The target was an RNA polymerase sigma-70 region 2 domain-containing protein from Bacillota, possibly a single domain of it.

Target sequence: MIMYMSLIDNEDDKIKFEDIYGKYKKMMFWIANQILNDERDIEEVVQDSFIKIIRNLDKIEKINSKKTKSFISIIVKNTAIE

Starting nanobody, numbered sequentially along the chain: QVQLVESGGGLVQAGGSLRLSCAASGSGFRINDAGWYRQAPGKQREVVATSFLGGFTSYADSVKGRFTISRDNDKNTVDLQMNNLKPEDTADYYCRALGEYDPGDFEDYWGQGTQVTVSS

In silico complex, binder last:
């Protein structure tokens, strides 16, 4: 969590990311675990996915929307395949 | 609380077909992602097929081309059509679903399982 905050300069973006982290962390691990079996690989995929989310925070307007769930799901799936 | 109820298991001859169904109980629960797992005697549980939000699907290599996962969001169901069954498909099959009552509050549930036996 502290590592992610060091990548975010704006206080409003930090608050936004904290909300995303709390709401979507479980979903992201669930998706990664459907594609990967190794716990360490799953953790790396989830970390890399959060970094991608940070770089794209401006694309997330409503945190609790179907559009946002789909966007995050796609990031995790693509990251896990890599 | 949500219950995932599997049905459709049983005994079938090799080359035959079965359709497994998983229904999520509970008013207001919405499936986000769901899949089927299996566990054969003496083996570790493995993912068989997953239906992700947005219509993406994933399959274990051993079942590709023979099994098809589908879902009905209105009925809160996830089905697994299993064709050209082989004895090595014999296992307990489990439904697993990630869903939510409230947006952003994801809950992970397992079904109790249904037995599939494929005789030669």
């Amino acid at each position: 969590m502290i590592m992610y905050m060091s990548l975010i300069d704006n206080e409003d973006d930090k608050i936004k990311f904290e909300d995303i982290y709390g709401k979507y962390k479980k979903m992201m691990f669930w998706i990664a675990n459907q594609i990967l079996n190794d716990e360490r690989d799953i953790e790396e995929v989830v970390q890399d996915s959060f970094i991608k989310i940070i770089r794209n925070l401006d694309k997330i307007e409503k945190i609790n929307s179907k559009k946002t769930k789909s966007f995050i799901s796609i990031i995790v799936k693509n990251t896990a395949i890599e | 609380q949500v219950q995932l109820v599997e049905s459709g298991g049983g005994l079938v001859q090799a080359g035959g077909s079965l359709r497994l169904s998983c229904a999520a109980s509970g008013s207001g629960f919405r499936i986000n992602d769901a899949g089927w797992y299996r566990q054969a005697p003496g083996k570790q549980r493995e993912v068989v097929a997953t239906s992700f939000l947005g219509g993406f699907t994933s399959y274990a290599d051993s079942v590709k081309g023979r099994f098809t996962i589908s879902r009905d969001n209105d009925k809160n169901t996830v089905d697994l059509q299993m064709n050209n069954l082989k004895p090595e498909d014999t296992a307990d099959y489990y439904c697993r679903a990630l869903g939510e009552y409230d947006p952003g509050d994801f809950e992970d549930y397992w079904g109790q399982g249904t037995q599939v036996t494929v005789s030669s």

All structures and binding outcomes here were computed, not measured.

## Trial 1: D33P and E100G

The nanobody's Asp33, in CDR1, lay against target Trp30, and its Glu100, in CDR3, formed a salt bridge with target Lys69. According to the prediction, D33P with E100G bound far worse than the starting design, which remained the reference. No reliable pose emerged. A constrained CDR1 backbone or the missing charge could have been responsible.

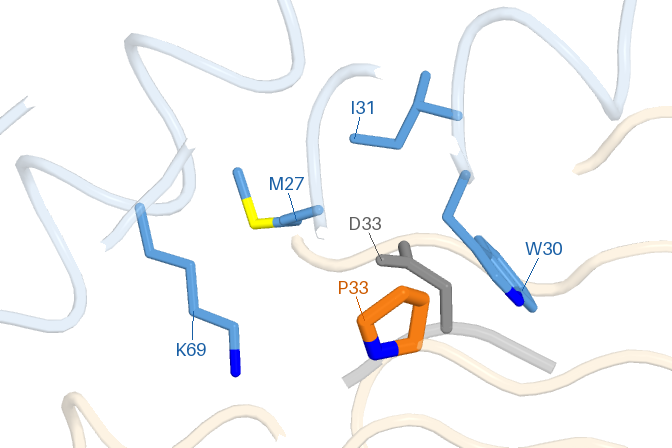
D33P near target Met27, Trp30 and Ile31, with the old side chain gray, the new one orange and target residues blue. Each close-up shows one of several predicted models, with close polar atoms joined by dashes; the description keeps to bonds found in a majority of the models.

## Trial 2: F52Y and F106N

Phe52 in CDR2 touched target Ile31, Gln34 and Lys77. Phe106 in CDR3 sat against target Lys23, Tyr24, Met27 and Lys69, its backbone hydrogen-bonded to Lys26. The binder bearing F52Y and F106N was predicted to engage much less tightly than the reference. It could not be placed with confidence, perhaps because both changes added polarity at packing sites.

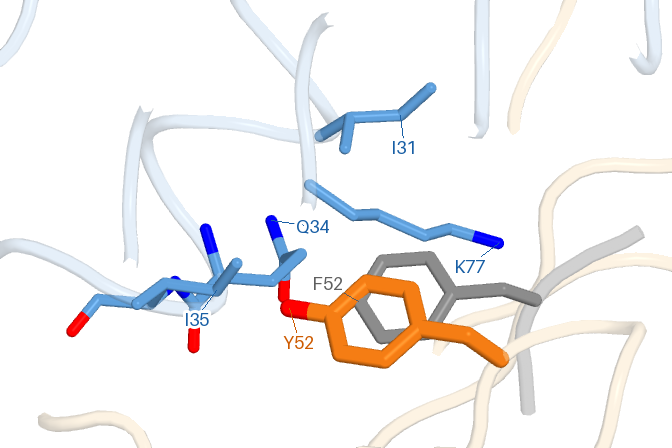
F52Y near target Ile31, Gln34, Ile35 and Lys77.

## Trial 3: F52L and L98Y

F52L replaced the ring beside target Ile31, while L98Y altered a CDR3 leucine resting on target Lys26, Met27 and Trp30. Predicted binding was sharply diminished. The pose was again uncertain, so crowding by tyrosine was only a possible explanation.

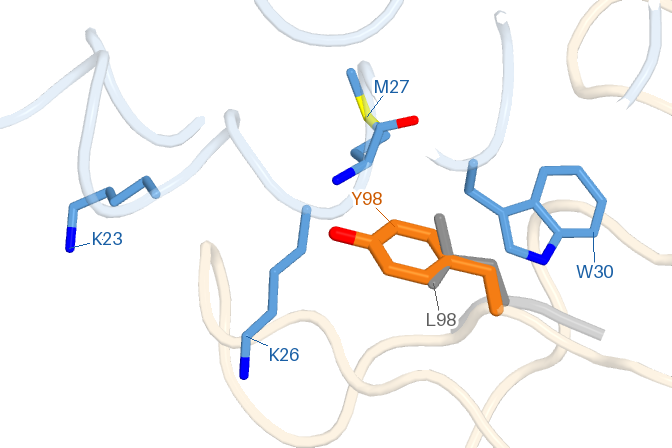
L98Y near target Lys23, Lys26, Met27 and Trp30.

## Trial 4: D33L and G35A

Both changes fell in CDR1, where Asp33 leaned on target Trp30 and Gly35 only grazed it. The pair helped predicted binding and became the reference. Leu33 reached target Met27, Trp30 and Ile31, and Ala35 settled against Trp30. In CDR2, Leu53 gained target Ser70 and Ser73, and Phe56 gained Ile74. Nonpolar side chains probably suited this greasy patch better than a carboxylate and a gap.

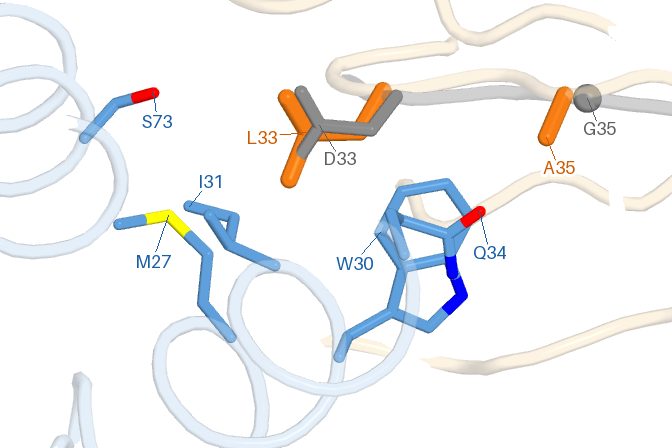
D33L and G35A near target Met27, Trp30, Ile31 and Gln34.

## Trial 5: N32L and E100L

Asn32 in CDR1 brushed target Lys69, the salt-bridge partner of Glu100. The N32L, E100L variant was expected to bind far less avidly than the reference. Both leucines made only glancing contact, and although binder Arg96 gained a hydrogen bond to target Asn33, some packing by Leu33, Leu53 and Phe56 disappeared. Losing the salt bridge plausibly contributed.

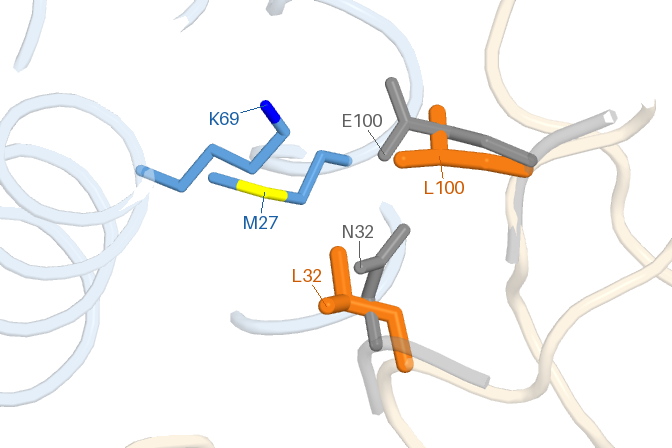
E100L and N32L near target Met27 and Lys69.

## Trial 6: L33K and T50V

Leu33 covered the target's Met27–Trp30–Ile31 patch; Thr50 in CDR2 touched Trp30 and hydrogen-bonded to Gln34. In the prediction, L33K with T50V bound worse than the reference. The nanobody took a different pose, with Lys33 against target Gln34 and hydrogen-bonded to Asn33, and Val50 making no lasting contact. A charge on the patch and a missing hydroxyl may both have disfavored the original pose.

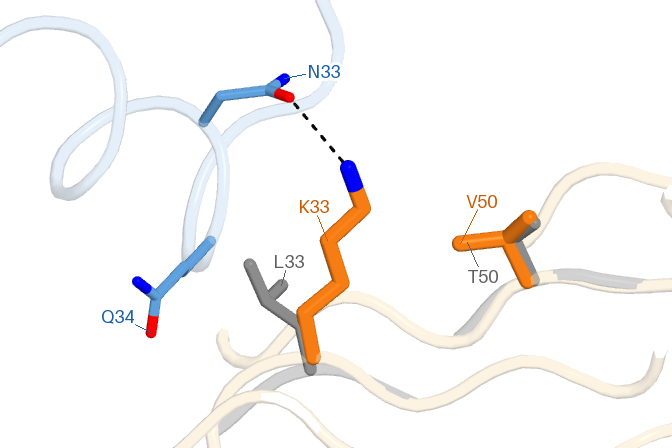
L33K and T50V near target Asn33 and Gln34, with the old binder laid onto the new pose.

## Trial 7: L53D and D108N

Leu53 rested on target Lys69, Ser70 and Ser73, and Asp108 in CDR3 hydrogen-bonded to target Trp30. The binder carrying L53D and D108N was modelled as engaging much less tightly. No dependable pose was found. Leucine's packing may have mattered more than a charge near Lys69, and asparagine may have been a poorer partner for the indole NH.

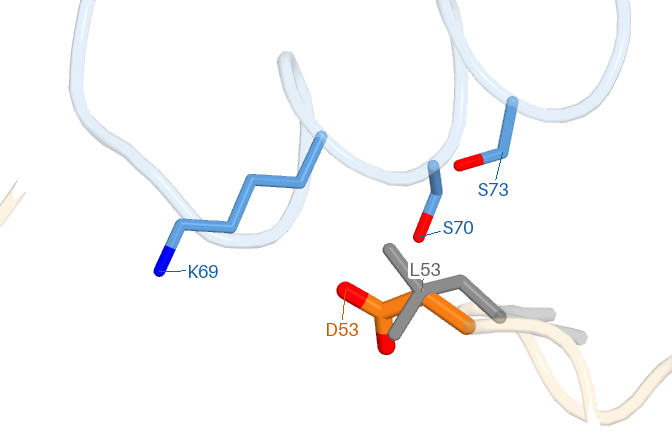
L53D near target Lys69, Ser70 and Ser73.

## Trial 8: L33V and L53T

L33V shortened the leucine on the target's Trp30 patch, and L53T the one beside target Ser70. Computed binding fell steeply. There was no trustworthy pose to inspect, but these shorter, beta-branched side chains may have lacked the reach.

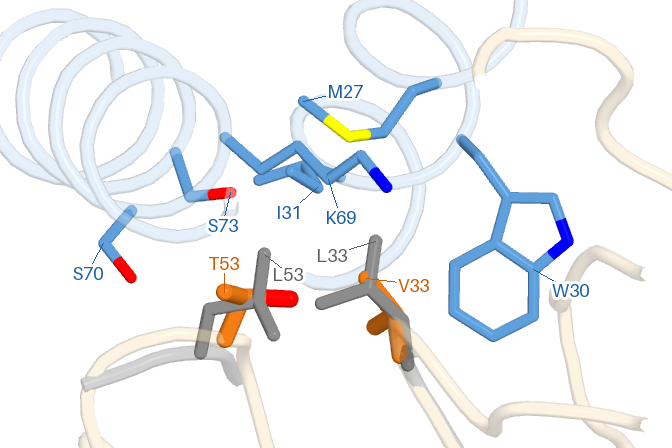
L53T and L33V near target Met27, Trp30, Ile31, Lys69, Ser70 and Ser73.

## Trial 9: F52M and D105P

Phe52 lay against target Ile31, Gln34 and Lys77, whereas Asp105 in CDR3 had no steady partner. F52M with D105P helped predicted binding, and both were carried forward. Met52 kept Ile31 and Gln34. Pro105 only skimmed target Lys23, but that lysine gained a salt bridge with Glu100 and a hydrogen bond with the Gly104 backbone. Leu53 lost target Ser73, and Pro103 lost Asn64. Proline may have shaped the loop toward Lys23, while flexible methionine perhaps fitted where tyrosine and leucine had not.

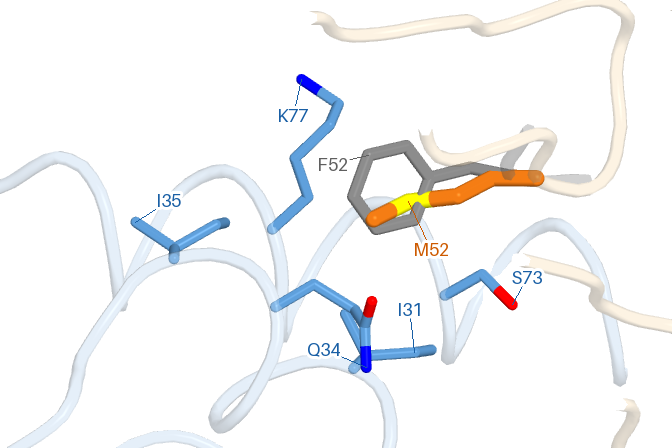
F52M near target Ile31, Gln34 and Lys77.

## Trial 10: L53K and A97S

Leu53 now touched target Lys69 and Ser70, and Ala97 in CDR3 scarcely met target Trp30. The L53K, A97S variant was likely, by the model, to bind far less avidly than the reference. Lys53 only grazed Ser70, and Ser97 stayed marginal. Lost leucine packing was a plausible cause, perhaps compounded by repulsion from target lysines.

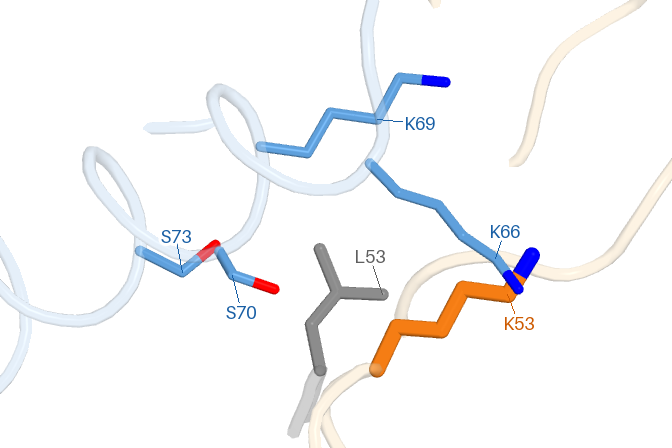
L53K near target Lys66, Lys69 and Ser70.

## Trial 11: N32W and S58I

Asn32 made only fleeting contact with target Lys69, and Ser58 in CDR2 had no stable partner. According to the prediction, N32W with S58I bound better, and this became the reference. Trp32 lay against target Lys66 and Lys69, and Ile58 reached target Ile35. The added packing, including an indole along the lysines' aliphatic stems, apparently outweighed a new approach of binder Arg30 to the like-charged Lys66.

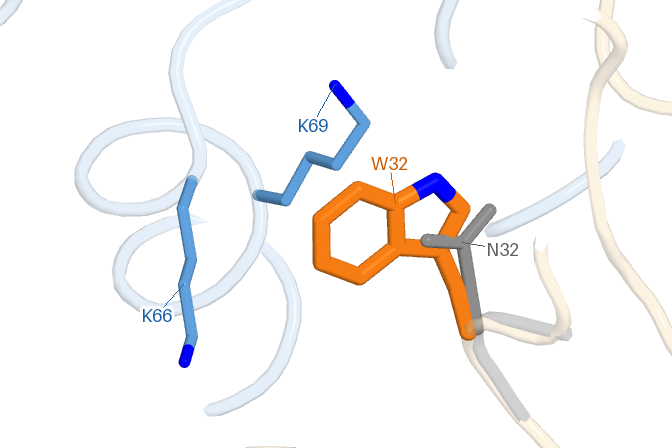
N32W near target Lys66 and Lys69.

## Trial 12: M52S and F56L

In this reference Met52 touched target Ile31 and Lys77, and Phe56 covered target Ile74. The binder bearing M52S and F56L was predicted to engage far less tightly. Ser52 lost steady contact, and Leu56 moved to target Ser73 and Lys77. Trp32 gained target Met27 and Ser70, but uncovering the two isoleucines probably cost more.

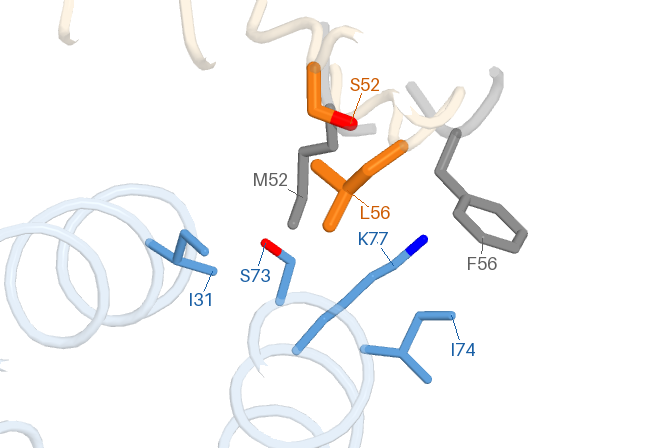
F56L and M52S near target Ile31, Ser73, Ile74 and Lys77.

## Trial 13: F56G and F106L

F56G removed the ring on target Ile74, and F106L the ring among target Lys23, Tyr24, Met27 and Lys69. Modelled binding was greatly diminished. Gly56 made no lasting contact, and Leu106 retained only the backbone bond to target Lys26. Trp32 shifted toward Tyr24 and Met27, and Gly104 released Lys23. The rings seemed to supply packing that smaller residues could not.

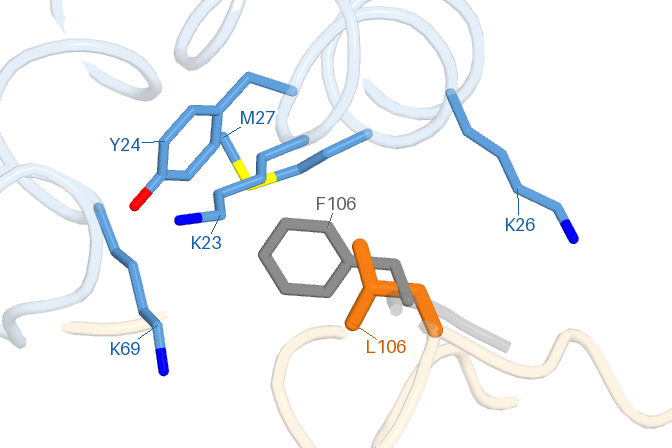
F106L near target Lys23, Tyr24, Lys26, Met27 and Lys69.

## Trial 14: T50I and E100A

Thr50 touched target Trp30 and hydrogen-bonded to Gln34, while Glu100 bridged target Lys23 and Lys69. T50I with E100A hurt predicted binding badly. Ile50 still touched Gln34 but could not hydrogen-bond, Ala100 lost both lysines, and Ala35 came off Trp30. Removing these polar anchors probably drove the decline.

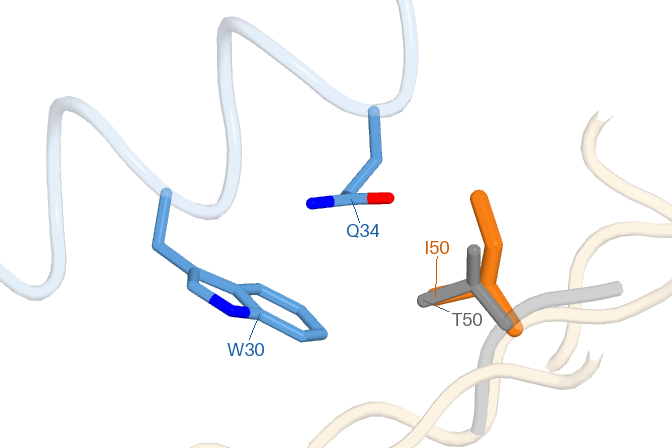
T50I near target Trp30 and Gln34.

## Trial 15: L33P and L98V

Leu33 and Leu98 shared target Met27 and Trp30, also reaching Ile31 and Lys26 respectively. The L33P, L98V variant was expected to bind much less avidly. Pro33 kept only Trp30, Val98 lost Lys26, and the Phe106 backbone bond vanished. Gains elsewhere, including a salt bridge from binder Glu107 to Lys26, apparently could not offset the thinner central packing.

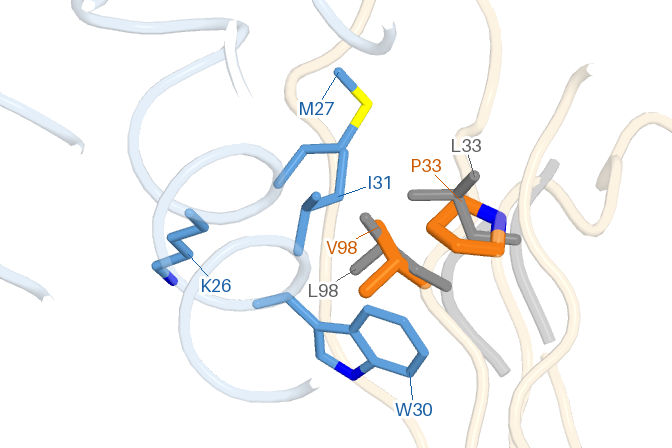
L98V and L33P near target Lys26, Met27, Trp30 and Ile31.

## Trial 16: E100D and G104Q

Glu100 paired with target Lys23 and Lys69, and the Gly104 backbone also bonded to Lys23. The prediction had E100D with G104Q binding far worse than the reference. Asp100 held only Lys69, and Gln104 had no steady contact. Aspartate may have been too short to span both lysines, or the loop may have needed glycine's freedom.

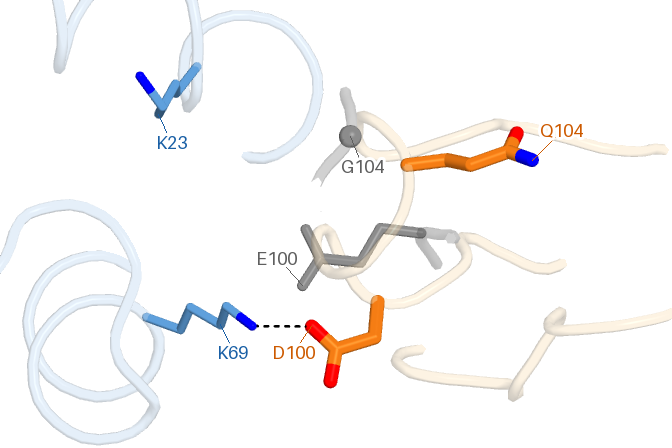
E100D and G104Q near target Lys23 and Lys69.

## Trial 17: L33F and A35G

Leu33 sat on target Met27, Trp30 and Ile31, with Ala35 also against Trp30. The binder bearing L33F and A35G was predicted to engage less tightly. Phe33 kept leucine's partners and added target Ser73, while Gly35 lost contact. The missing methyl or the bulkier ring could have spoiled the fit; the contacts did not settle which.

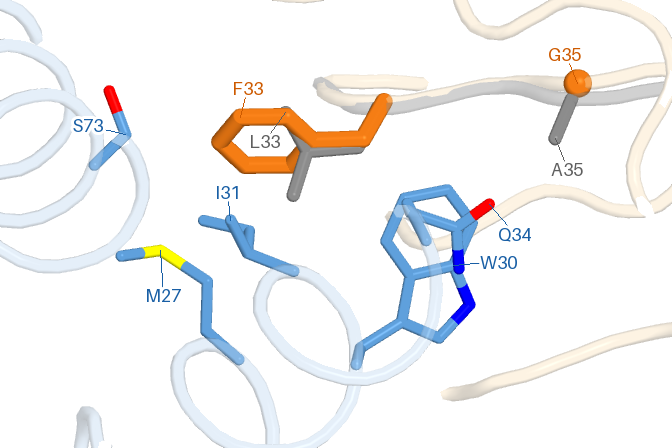
L33F and A35G near target Met27, Trp30, Ile31 and Ser73.

## Trial 18: A35N and F56L

A35N replaced the methyl against target Trp30, and F56L the ring on target Ile74. Predicted binding dropped markedly. Asn35 kept Trp30 and hydrogen-bonded to target Gln34, while Leu56 touched Ile74 and Lys77. However, Thr50 and framework Val47 lost their hydrogen bond and packing, respectively, with Gln34, suggesting that asparagine disturbed an existing network.

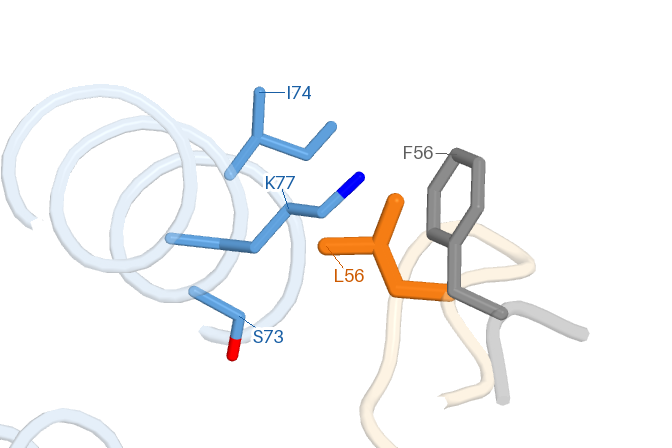
F56L near target Ser73, Ile74 and Lys77.

## What the predictions favor

The best design came from trial 11 and carried N32W, D33L, G35A, F52M, S58I and D105P. It had a confidently modelled interface and was predicted to bind far better than the start.

Final sequence: QVQLVESGGGLVQAGGSLRLSCAASGSGFRIWLAAWYRQAPGKQREVVATSMLGGFTIYADSVKGRFTISRDNDKNTVDLQMNNLKPEDTADYYCRALGEYDPGPFEDYWGQGTQVTVSS

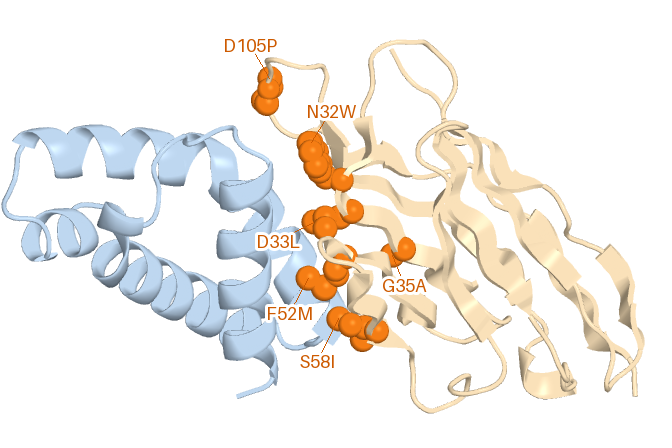
The final complex, with the target pale blue, the binder pale orange and side chains differing from the start as orange spheres.

Changes always came in pairs, so individual preferences remain inferences. The predictions favored close nonpolar cover of target Met27, Trp30 and Ile31 by the binder's Leu33, Ala35, Met52 and Leu98. Around this center they favored aromatic rings at binder positions 32, 56 and 106, against target Lys66 and Lys69, Ile74, and Tyr24 respectively, with Leu53 on target Lys69 and Ser70, and Ile58 on target Ile35.

The polar anchors worth keeping were binder Thr50 and Tyr37 for target Gln34, Asp108 for target Trp30, and a full-length glutamate at 100 for target Lys23 and Lys69, supported by the Gly104–Pro105 segment. The predictions argued against shortening or charging the packing leucines, removing the rings at 56 and 106, or crowding the hydrogen bonds around target Gln34.